Client: The target is shikimate kinase AroL from Escherichia coli: MTQPLFLIGIDKPTVKRIGKGHSDRCFTTAPRPDQWLQSQLNMTVAEIVEREEWAGFRARETAALEAVTAPSTVIATGGGIILTEFNRHFMQNNGIVVYLCAPVSVLVNRLQAAPEEDLRPTLTGKPLSEEVQEVLEERDALYREVAHIIIDATNEPSQVISEIRSALAQTINC

The starting minibinder is: MSRRRRRLLRRLARRFVREYRRENGGPKVSVRKAFLHFFNEVFEAEDVSDEEALEFMKEFLAENQ

Structure prediction before any mutation:
Amino acid sequence: MTQPLFLIGIDKPTVKRIGKGHSDRCFTTAPRPDQWLQSQLNMTVAEIVEREEWAGFRARETAALEAVTAPSTVIATGGGIILTEFNRHFMQNNGIVVYLCAPVSVLVNRLQAAPEEDLRPTLTGKPLSEEVQEVLEERDALYREVAHIIIDATNEPSQVISEIRSALAQTINC
Amino acid sequence: MSRRRRRLLRRLARRFVREYRRENGGPKVSVRKAFLHFFNEVFEAEDVSDEEALEFMKEFLAENQ
Repeated sequence: MTQPLFLIGIDKPTVKRIGKGHSDRCFTTAPRPDQWLQSQLNMTVAEIVEREEWAGFRARETAALEAVTAPSTVIATGGGIILTEFNRHFMQNNGIVVYLCAPVSVLVNRLQAAPEEDLRPTLTGKPLSEEVQEVLEERDALYREVAHIIIDATNEPSQVISEIRSALAQTINC
Repeated sequence: MSRRRRRLLRRLARRFVREYRRENGGPKVSVRKAFLHFFNEVFEAEDVSDEEALEFMKEFLAENQ
């Protein structure tokens, strides 16, 4: 039996993809906390927030994190899971936290598909790329504080999974 | 995405932006920066394509600037 792996990171498609692909002899993929909530409540996240506000959603997110956490599982989390202090401590104390770090350029490219004229800065505002960078930097510090292992997630998924396994071999007898 | 779901997301975005700005320095936080935090929270949970998300953002910022 091994400790659970918690995958965190701001680029949710990458976190989701790595978590889905990380199943092997030592780990099975757990339901994501958001998937678990939606199946339990038969509601989307947006519907939950409308009914109970963001605070209600965050409380349910904590309950979902606890419910899906099990030995020898990989848990892909949402990018906002680290915003709740209890969740940060829970993951650090109950498993191994892997930060899937993506460079700013990946997120910027994803968000800059629209013409620049349609996304003009305010009169005193900043370029979109600068505001995206600020969002990433604010989150990056929390991810690094929580993480036991930091992995460059810009490589192909199989390479990223290999790097995670290599880092774990130094800390997990599997 | 459906018209009902889009209306819901628009209401939630307005609330999030207002609350985020109030809690994080008011006028110092632009509407766009606050929306980027909402944007980052929504996409995996709501199964919205990148194209739909960007169109949503453009419309939201045009309406709420």

All structures and mutation effects here are computed predictions, not measurements.

The first round is S30V/D50N. Binder Ser30 hydrogen-bonds to target Glu131, and binder Asp50 forms a salt bridge with target Arg110. What's the effect on binding?

Consultant: Negative, by prediction, and no reliable pose emerges. Valine has no hydroxyl and asparagine no charge, so either loss could matter. The starting design remains our template, the best so far.

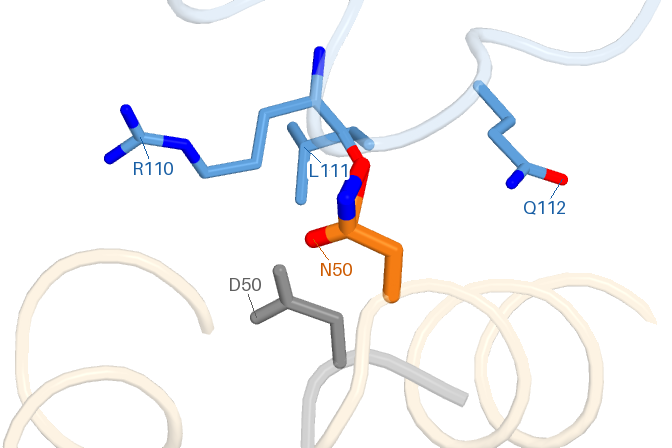
D50N near target Arg110, Leu111 and Gln112, with the old side chain gray, the new one orange and target residues blue. Throughout, dashed lines are the polar contacts of just the one model drawn; only those that persist from model to model count as bonds in the text.

Client: In R15M/A45P, Arg15 only grazes target Val49 and Glu50, while Ala45 rests on target Val45. Does this make a better binder?

Consultant: Yes, the prediction says so. Met15 packs against target Val49 and Glu53, Pro45 meets target Pro13, and binder Leu12 and Glu19 gain hydrogen bonds to target Trp54. Better nonpolar packing or a stiffer loop may explain it, but this round cannot separate them. Both mutations enter the template.

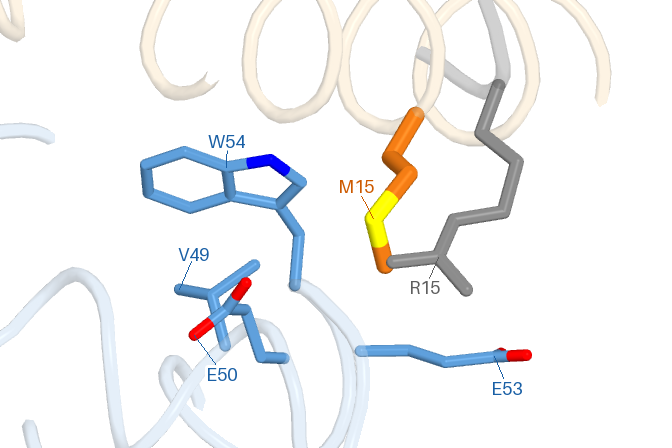
R15M with target Val49, Glu50, Glu53 and Trp54.

Client: Next is E41R/M57F. Glu41, in helix 2, lies against target Gly80 and pairs with target Arg139; Met57, in helix 3, touches target Leu111. Does the variant gain or lose affinity?

Consultant: It loses a great deal of predicted affinity and has no dependable pose. Arginine would face a like charge at target Arg139, though the rigid phenylalanine could also fit poorly.

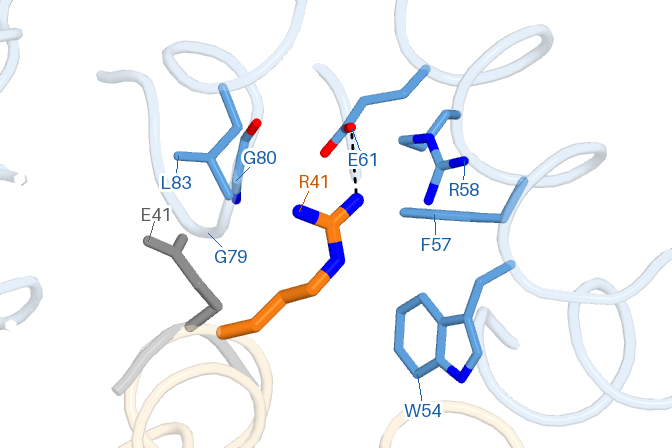
E41R with target Trp54, Arg58, Glu61, Gly79 and Gly80.

Client: In Y20H/E44T, Tyr20 has no stable contact, and loop residue Glu44 pairs with target Lys16 while lying near target Asp34. How is recognition affected?

Consultant: Predicted recognition suffers. His20 also makes no stable contact, and Thr44 packs on target Lys12 without the salt bridge. That lost attraction is a plausible cause, although His20 could act indirectly.

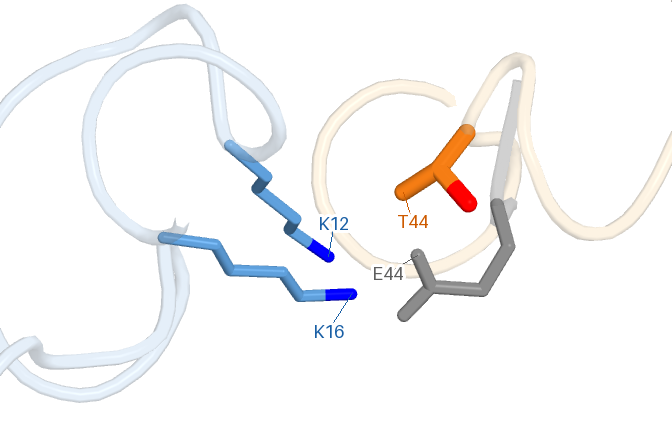
E44T with target Lys12 and Lys16.

Client: In H37R/D50Q, His37 sits on target Val135 and hydrogen-bonds to target Glu138 and Arg139, while Asp50 pairs with target Arg110. What's the effect?

Consultant: Strongly negative in the prediction, with no trustworthy pose. Arg37 may repel target Arg139, and Gln50 gives up the salt bridge. Both rounds that neutralise Asp50 fare poorly, but each includes another mutation.

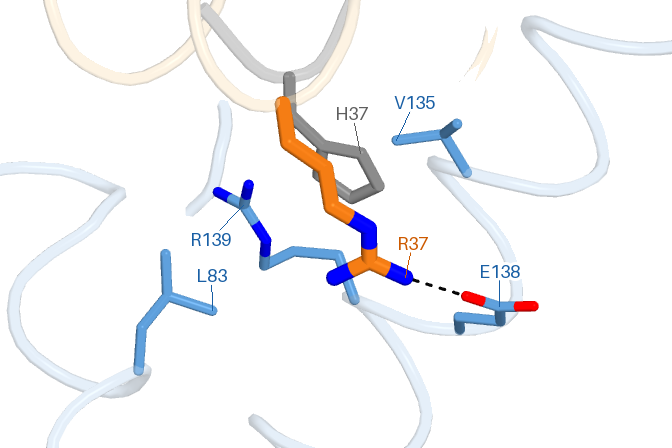
H37R with target Leu83, Val135, Glu138 and Arg139.

Client: Now E41D alone. Glu41 contacts target Gly80 and Arg139, and its backbone bonds to target Lys12. Is this a better binder?

Consultant: Yes, it is predicted to be. Asp41 keeps the salt bridge and the backbone bond, adds packing on target Gly79, and hydrogen-bonds to the backbone of target Gly80. The shorter acid probably fits this glycine loop more neatly. It joins the template.

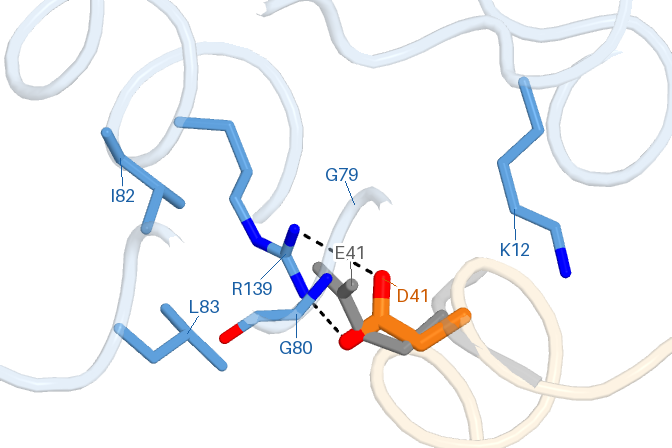
E41D with target Lys12, Gly79, Gly80 and Arg139.

Client: In R11K/F39D, Arg11 forms a salt bridge with target Glu50, and Phe39 leans on target Leu107. Is affinity gained or lost?

Consultant: Predicted affinity falls sharply, and the placement becomes uncertain. Lysine preserves the charge, so I suspect Asp39 more: a carboxylate is costly to bury against leucine. Neither mutation is isolated, however.

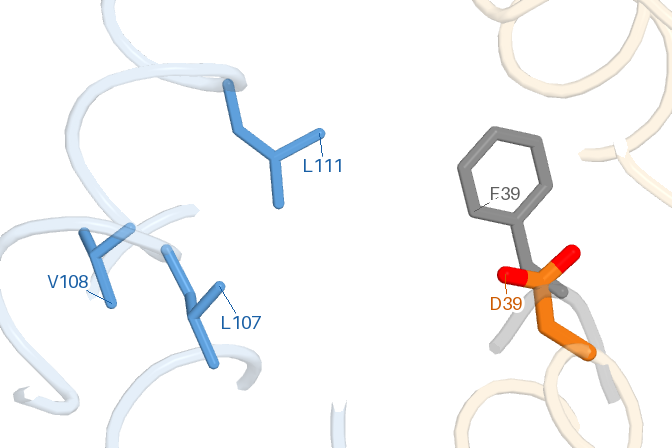
F39D with target Leu107, Val108 and Leu111.

Client: For M57W/Q65A, Met57 packs against target Leu111 and Leu119, and terminal Gln65 brushes target Thr122. What happens to recognition?

Consultant: It suffers badly in the prediction. Trp57 touches target Leu128 instead, Ala65 has no lasting contact, and binder Asn40 leaves target Ile10. The large ring may be unable to follow methionine between the leucines.

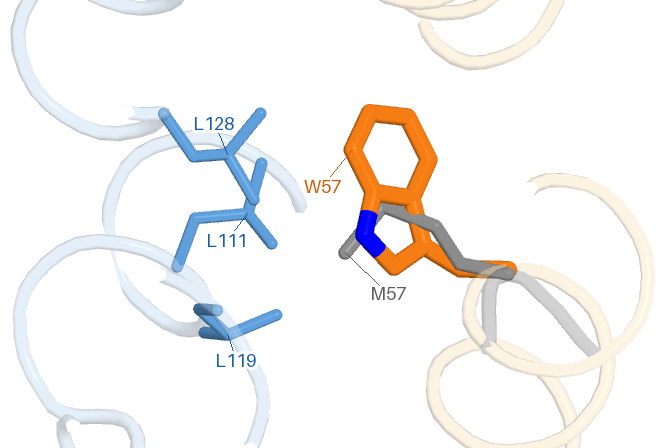
M57W with target Leu111, Leu119 and Leu128.

Client: Then comes D41M. Asp41 nestles against target Gly79 and Gly80 and pairs with target Arg139. The effect?

Consultant: Negative, as modelled. Met41 still touches the glycines and reaches target Trp54, but loses the salt bridge and the hydrogen bond to Gly80. Extra packing apparently cannot replace the acid.

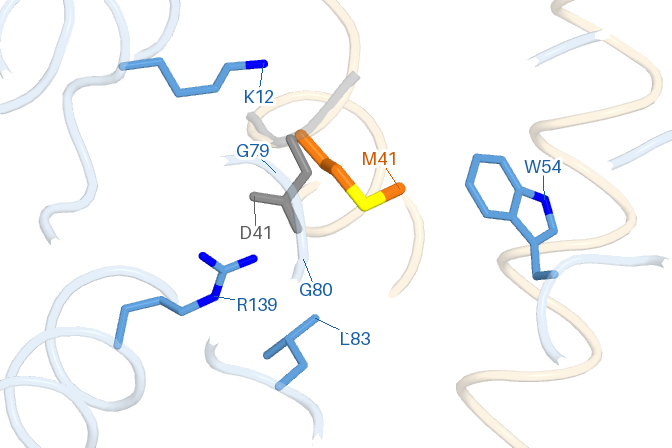
D41M with target Lys12, Trp54, Gly79, Gly80 and Arg139.

Client: In Q65R, the original glutamine only skims target Thr122. Does this make a better binder?

Consultant: No, predicted binding is about the same. Arg65 merely brushes target Pro121 and Leu123, so this end of the chain seems to contribute little. The template keeps Gln65.

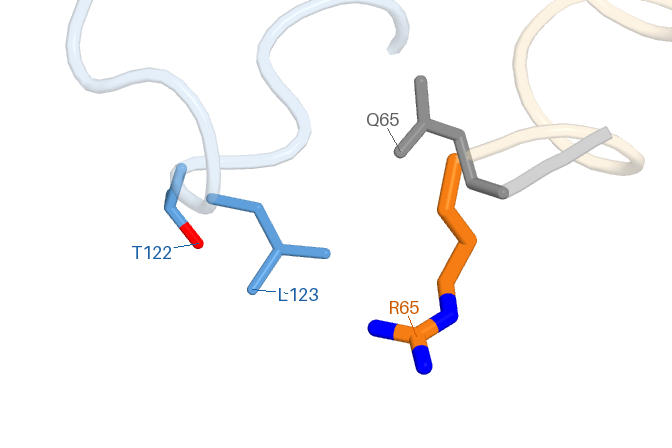
Q65R with target Thr122 and Leu123.

Client: Take E19A. Glu19, in helix 1, packs on target Trp54 and hydrogen-bonds to the backbone there and at target Ala55, but sits near negative target Glu53. Does affinity rise or fall?

Consultant: It is predicted to fall. Ala19 makes no consistent contact, and binder Met57 loses target Leu111. The glutamate's bonds and packing seem to outweigh the nearby like charge.

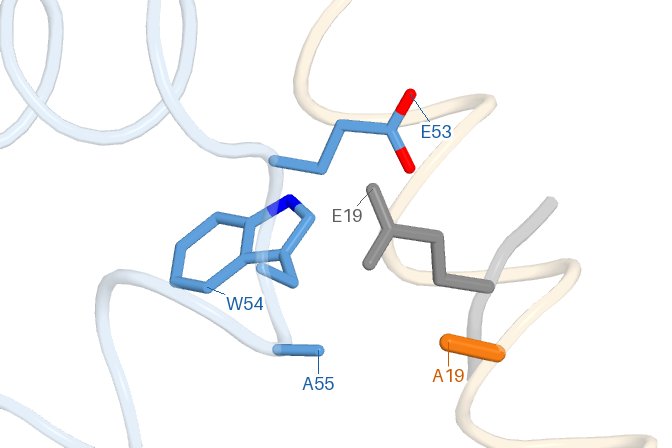
E19A with target Glu53, Trp54 and Ala55.

Client: In K33A/F43W, Lys33 forms salt bridges with target Glu134 and Glu138, while Phe43 has no regular partner. How does recognition fare?

Consultant: Far worse, by prediction. Ala33 only grazes target Glu131 and Val135, Trp43 hardly reaches target Lys12, and binder Leu36 loses target Leu128. Removing the salt bridges may loosen helix 2, though tryptophan could share the blame.

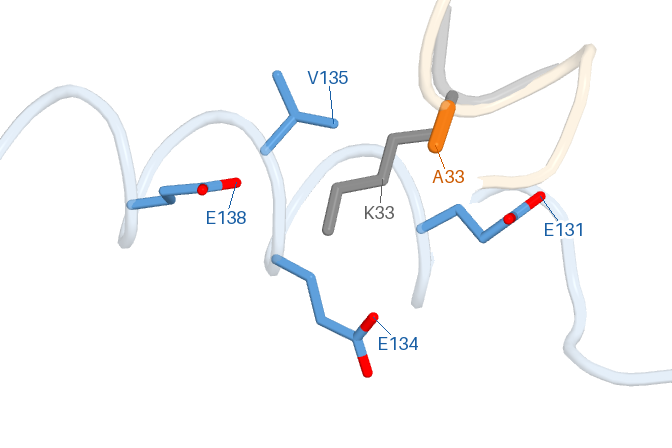
K33A with target Glu131, Glu134, Val135 and Glu138.

Client: With F43Q/Q65N, Phe43 starts without a stable contact and Gln65 just brushes target Thr122. What's the effect on binding?

Consultant: Strongly negative, as computed. Both new residues make only glancing contacts, yet the binder shifts, and its Phe39 and Asn40 lose target Leu107 and Ile10. The original contacts don't explain this; Phe43 might support the binder's own shape.

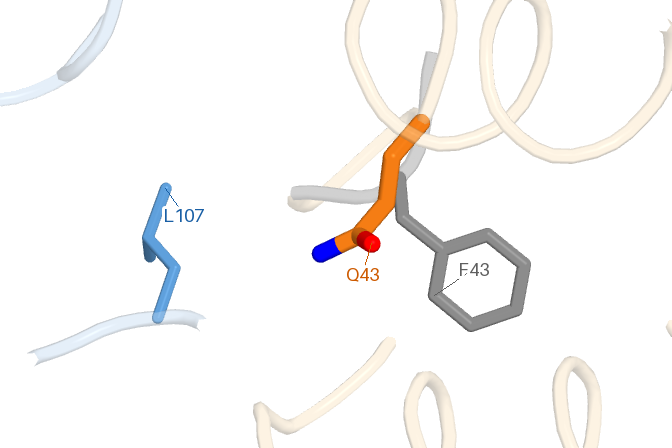
F43Q beside target Leu107.

Client: Now E19R. Glu19 bonds to the backbone of target Trp54 and Ala55, close to target Glu53. Is the variant a better binder?

Consultant: No, a much worse one in the prediction, with no convincing pose. Arginine might attract target Glu53, but it cannot accept hydrogen bonds as glutamate does. Together with the alanine result, this suggests those backbone bonds matter.

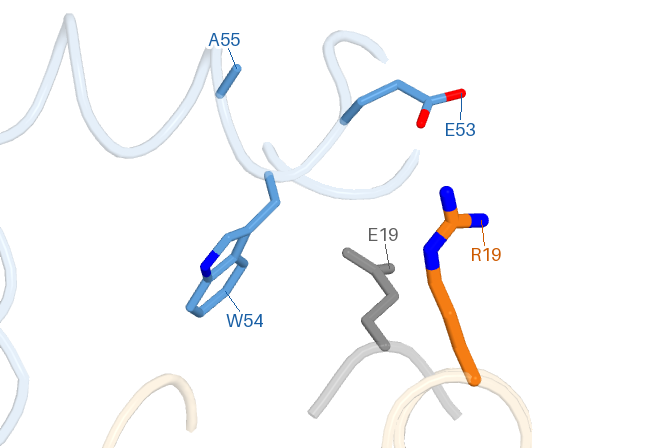
E19R with target Glu53, Trp54 and Ala55.

Client: In L8Y/L36F, Leu8 rests on target Ala46 and Glu50, and Leu36 sits among target Leu128, Glu131, Val132 and Val135. Does it gain or lose affinity?

Consultant: It loses heavily in predicted affinity, and its position is unresolved. Either aromatic ring could be too bulky for a site that accommodates leucine.

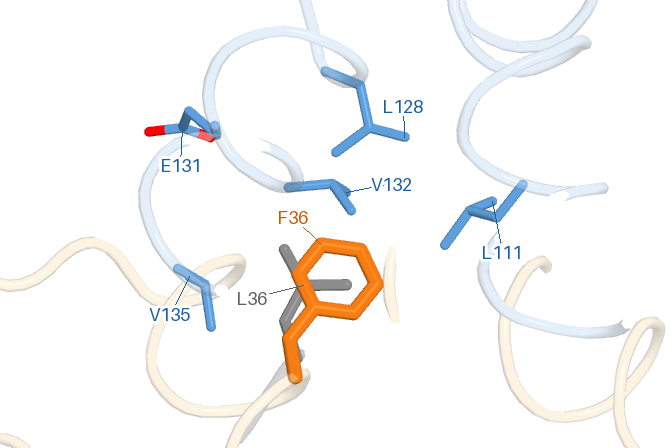
L36F with target Leu111, Leu128, Glu131, Val132 and Val135.

Client: For M15I/F43E, Met15 lies on target Val49 and Glu53, and Phe43 has no settled contact. What about recognition?

Consultant: Predicted recognition suffers greatly, leaving no reliable pose. Branched isoleucine may lack methionine's reach, or glutamate may disturb the binder's loop. Every Phe43 replacement so far fares badly, though always with a second mutation.

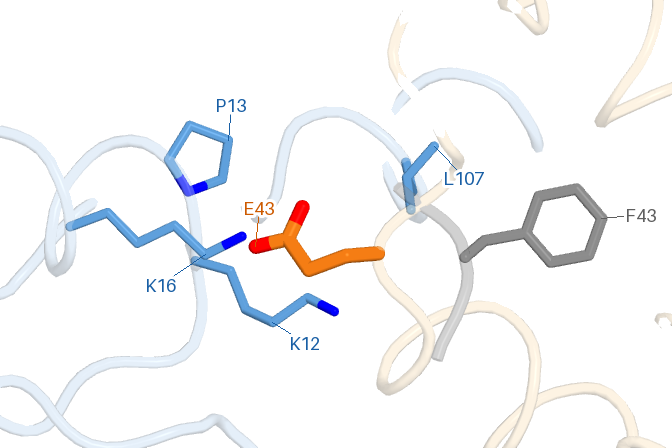
F43E, laid onto the template's pose, with target Lys12, Pro13, Lys16 and Leu107.

Client: In R32Q/L36I, Arg32 pairs with target Glu131, touches target Leu128 and bonds to the backbone of target Lys126. Leu36 packs between target Leu128 and Val135. The effect?

Consultant: Positive, by prediction. Gln32 keeps the same partners, swapping the salt bridge for a hydrogen bond, and Ile36 keeps leucine's contacts. Binder Asn40 and Phe43 gain backbone bonds to target Lys12, and Phe43 reaches target Leu107, although Asp41 loses its hydrogen bond to target Gly80. Helix 2 may seat better, but neither mutation can be credited alone. Both enter the template.

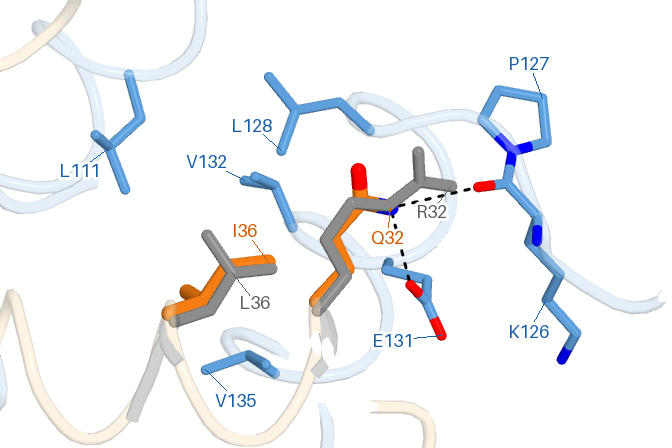
R32Q/L36I with target Lys126, Leu128, Glu131, Val132 and Val135.

Client: In E46V, loop residue Glu46 has no persistent contact with the target. Does this make a better binder?

Consultant: No, a far worse one, as modelled. Val46 has no persistent contact either. Elsewhere, binder Glu51 gains a salt bridge to target Arg110, while binder Lys33 loses target Glu134 and Phe39 loses target Leu111. Local contacts offer no explanation; the loop's shape may change.

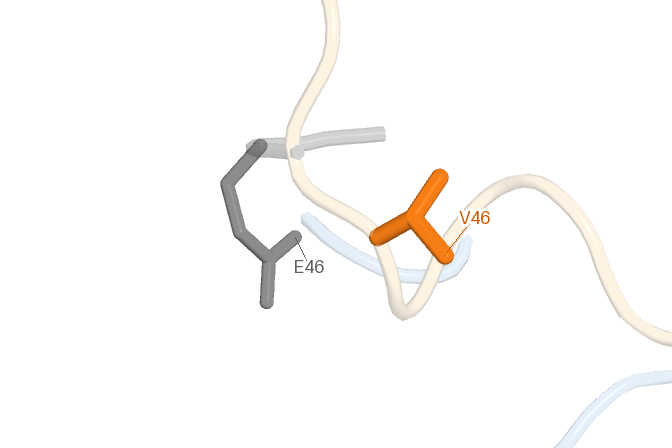
E46V, with the old binder laid onto the new pose and no target residue near enough to draw.

Client: M15R restores the starting residue where Met15 packs on target Val49 and Glu53. Is affinity gained or lost?

Consultant: Much predicted affinity is lost. Arg15 forms a salt bridge with target Glu50 but abandons that packing, and binder Asp41 no longer packs on target Gly79 and Gly80. This single mutation shows that the predictions prefer methionine here, probably for its nonpolar fit.

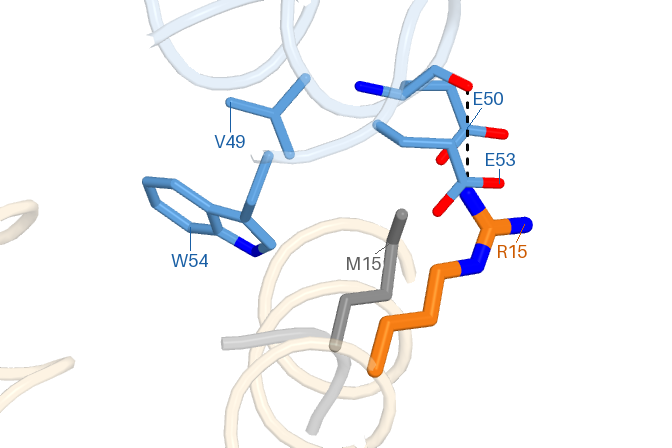
M15R with target Val49, Glu50, Glu53 and Trp54.

Client: Which design is best overall?

Consultant: The template carrying R15M/R32Q/L36I/E41D/A45P. Its predicted binding is far better than the starting design's, and its interface is modelled with confidence. Its sequence is: MSRRRRRLLRRLARMFVREYRRENGGPKVSVQKAFIHFFNDVFEPEDVSDEEALEFMKEFLAENQ

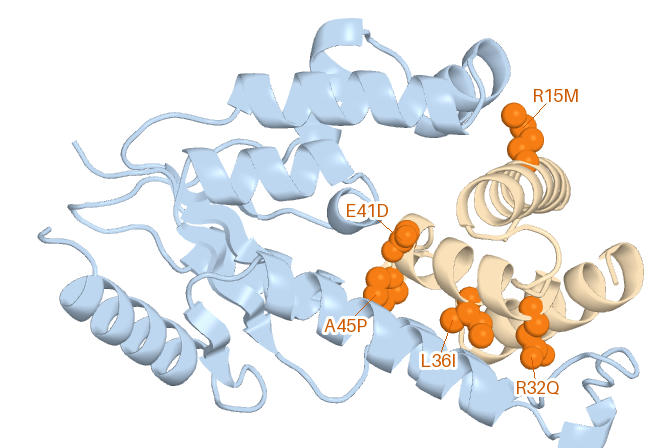
The final complex, with the target pale blue, the binder pale orange and the side chains that differ from the start as orange spheres.

Client: What does this target want from a binder?

Consultant: The predictions most clearly favor flexible, nonpolar Met15 against target Val49, an acceptor such as Glu19 at the backbone of target Trp54 and Ala55, and short, acidic Asp41 beside target Gly79, Gly80 and Arg139.

Paired mutations give weaker support for the rest. Binder Ile36, Phe39 and Met57 cover the hydrophobic surface around target Leu107, Leu111, Leu128 and Val135. Binder Lys33 complements target Glu134 and Glu138, while Glu44 and Asp50 meet target Lys16 and Arg110. Polar Gln32 and His37 supply hydrogen bonds along helix 2.

The predictions argue against arginine at binder positions 15 and 19, removing the acid at 41, and, less certainly, larger rings at 8, 36 or 57. They also favor keeping the binder's loop of Phe43, Glu44, Pro45 and Glu46, where even a residue with no target contact can matter.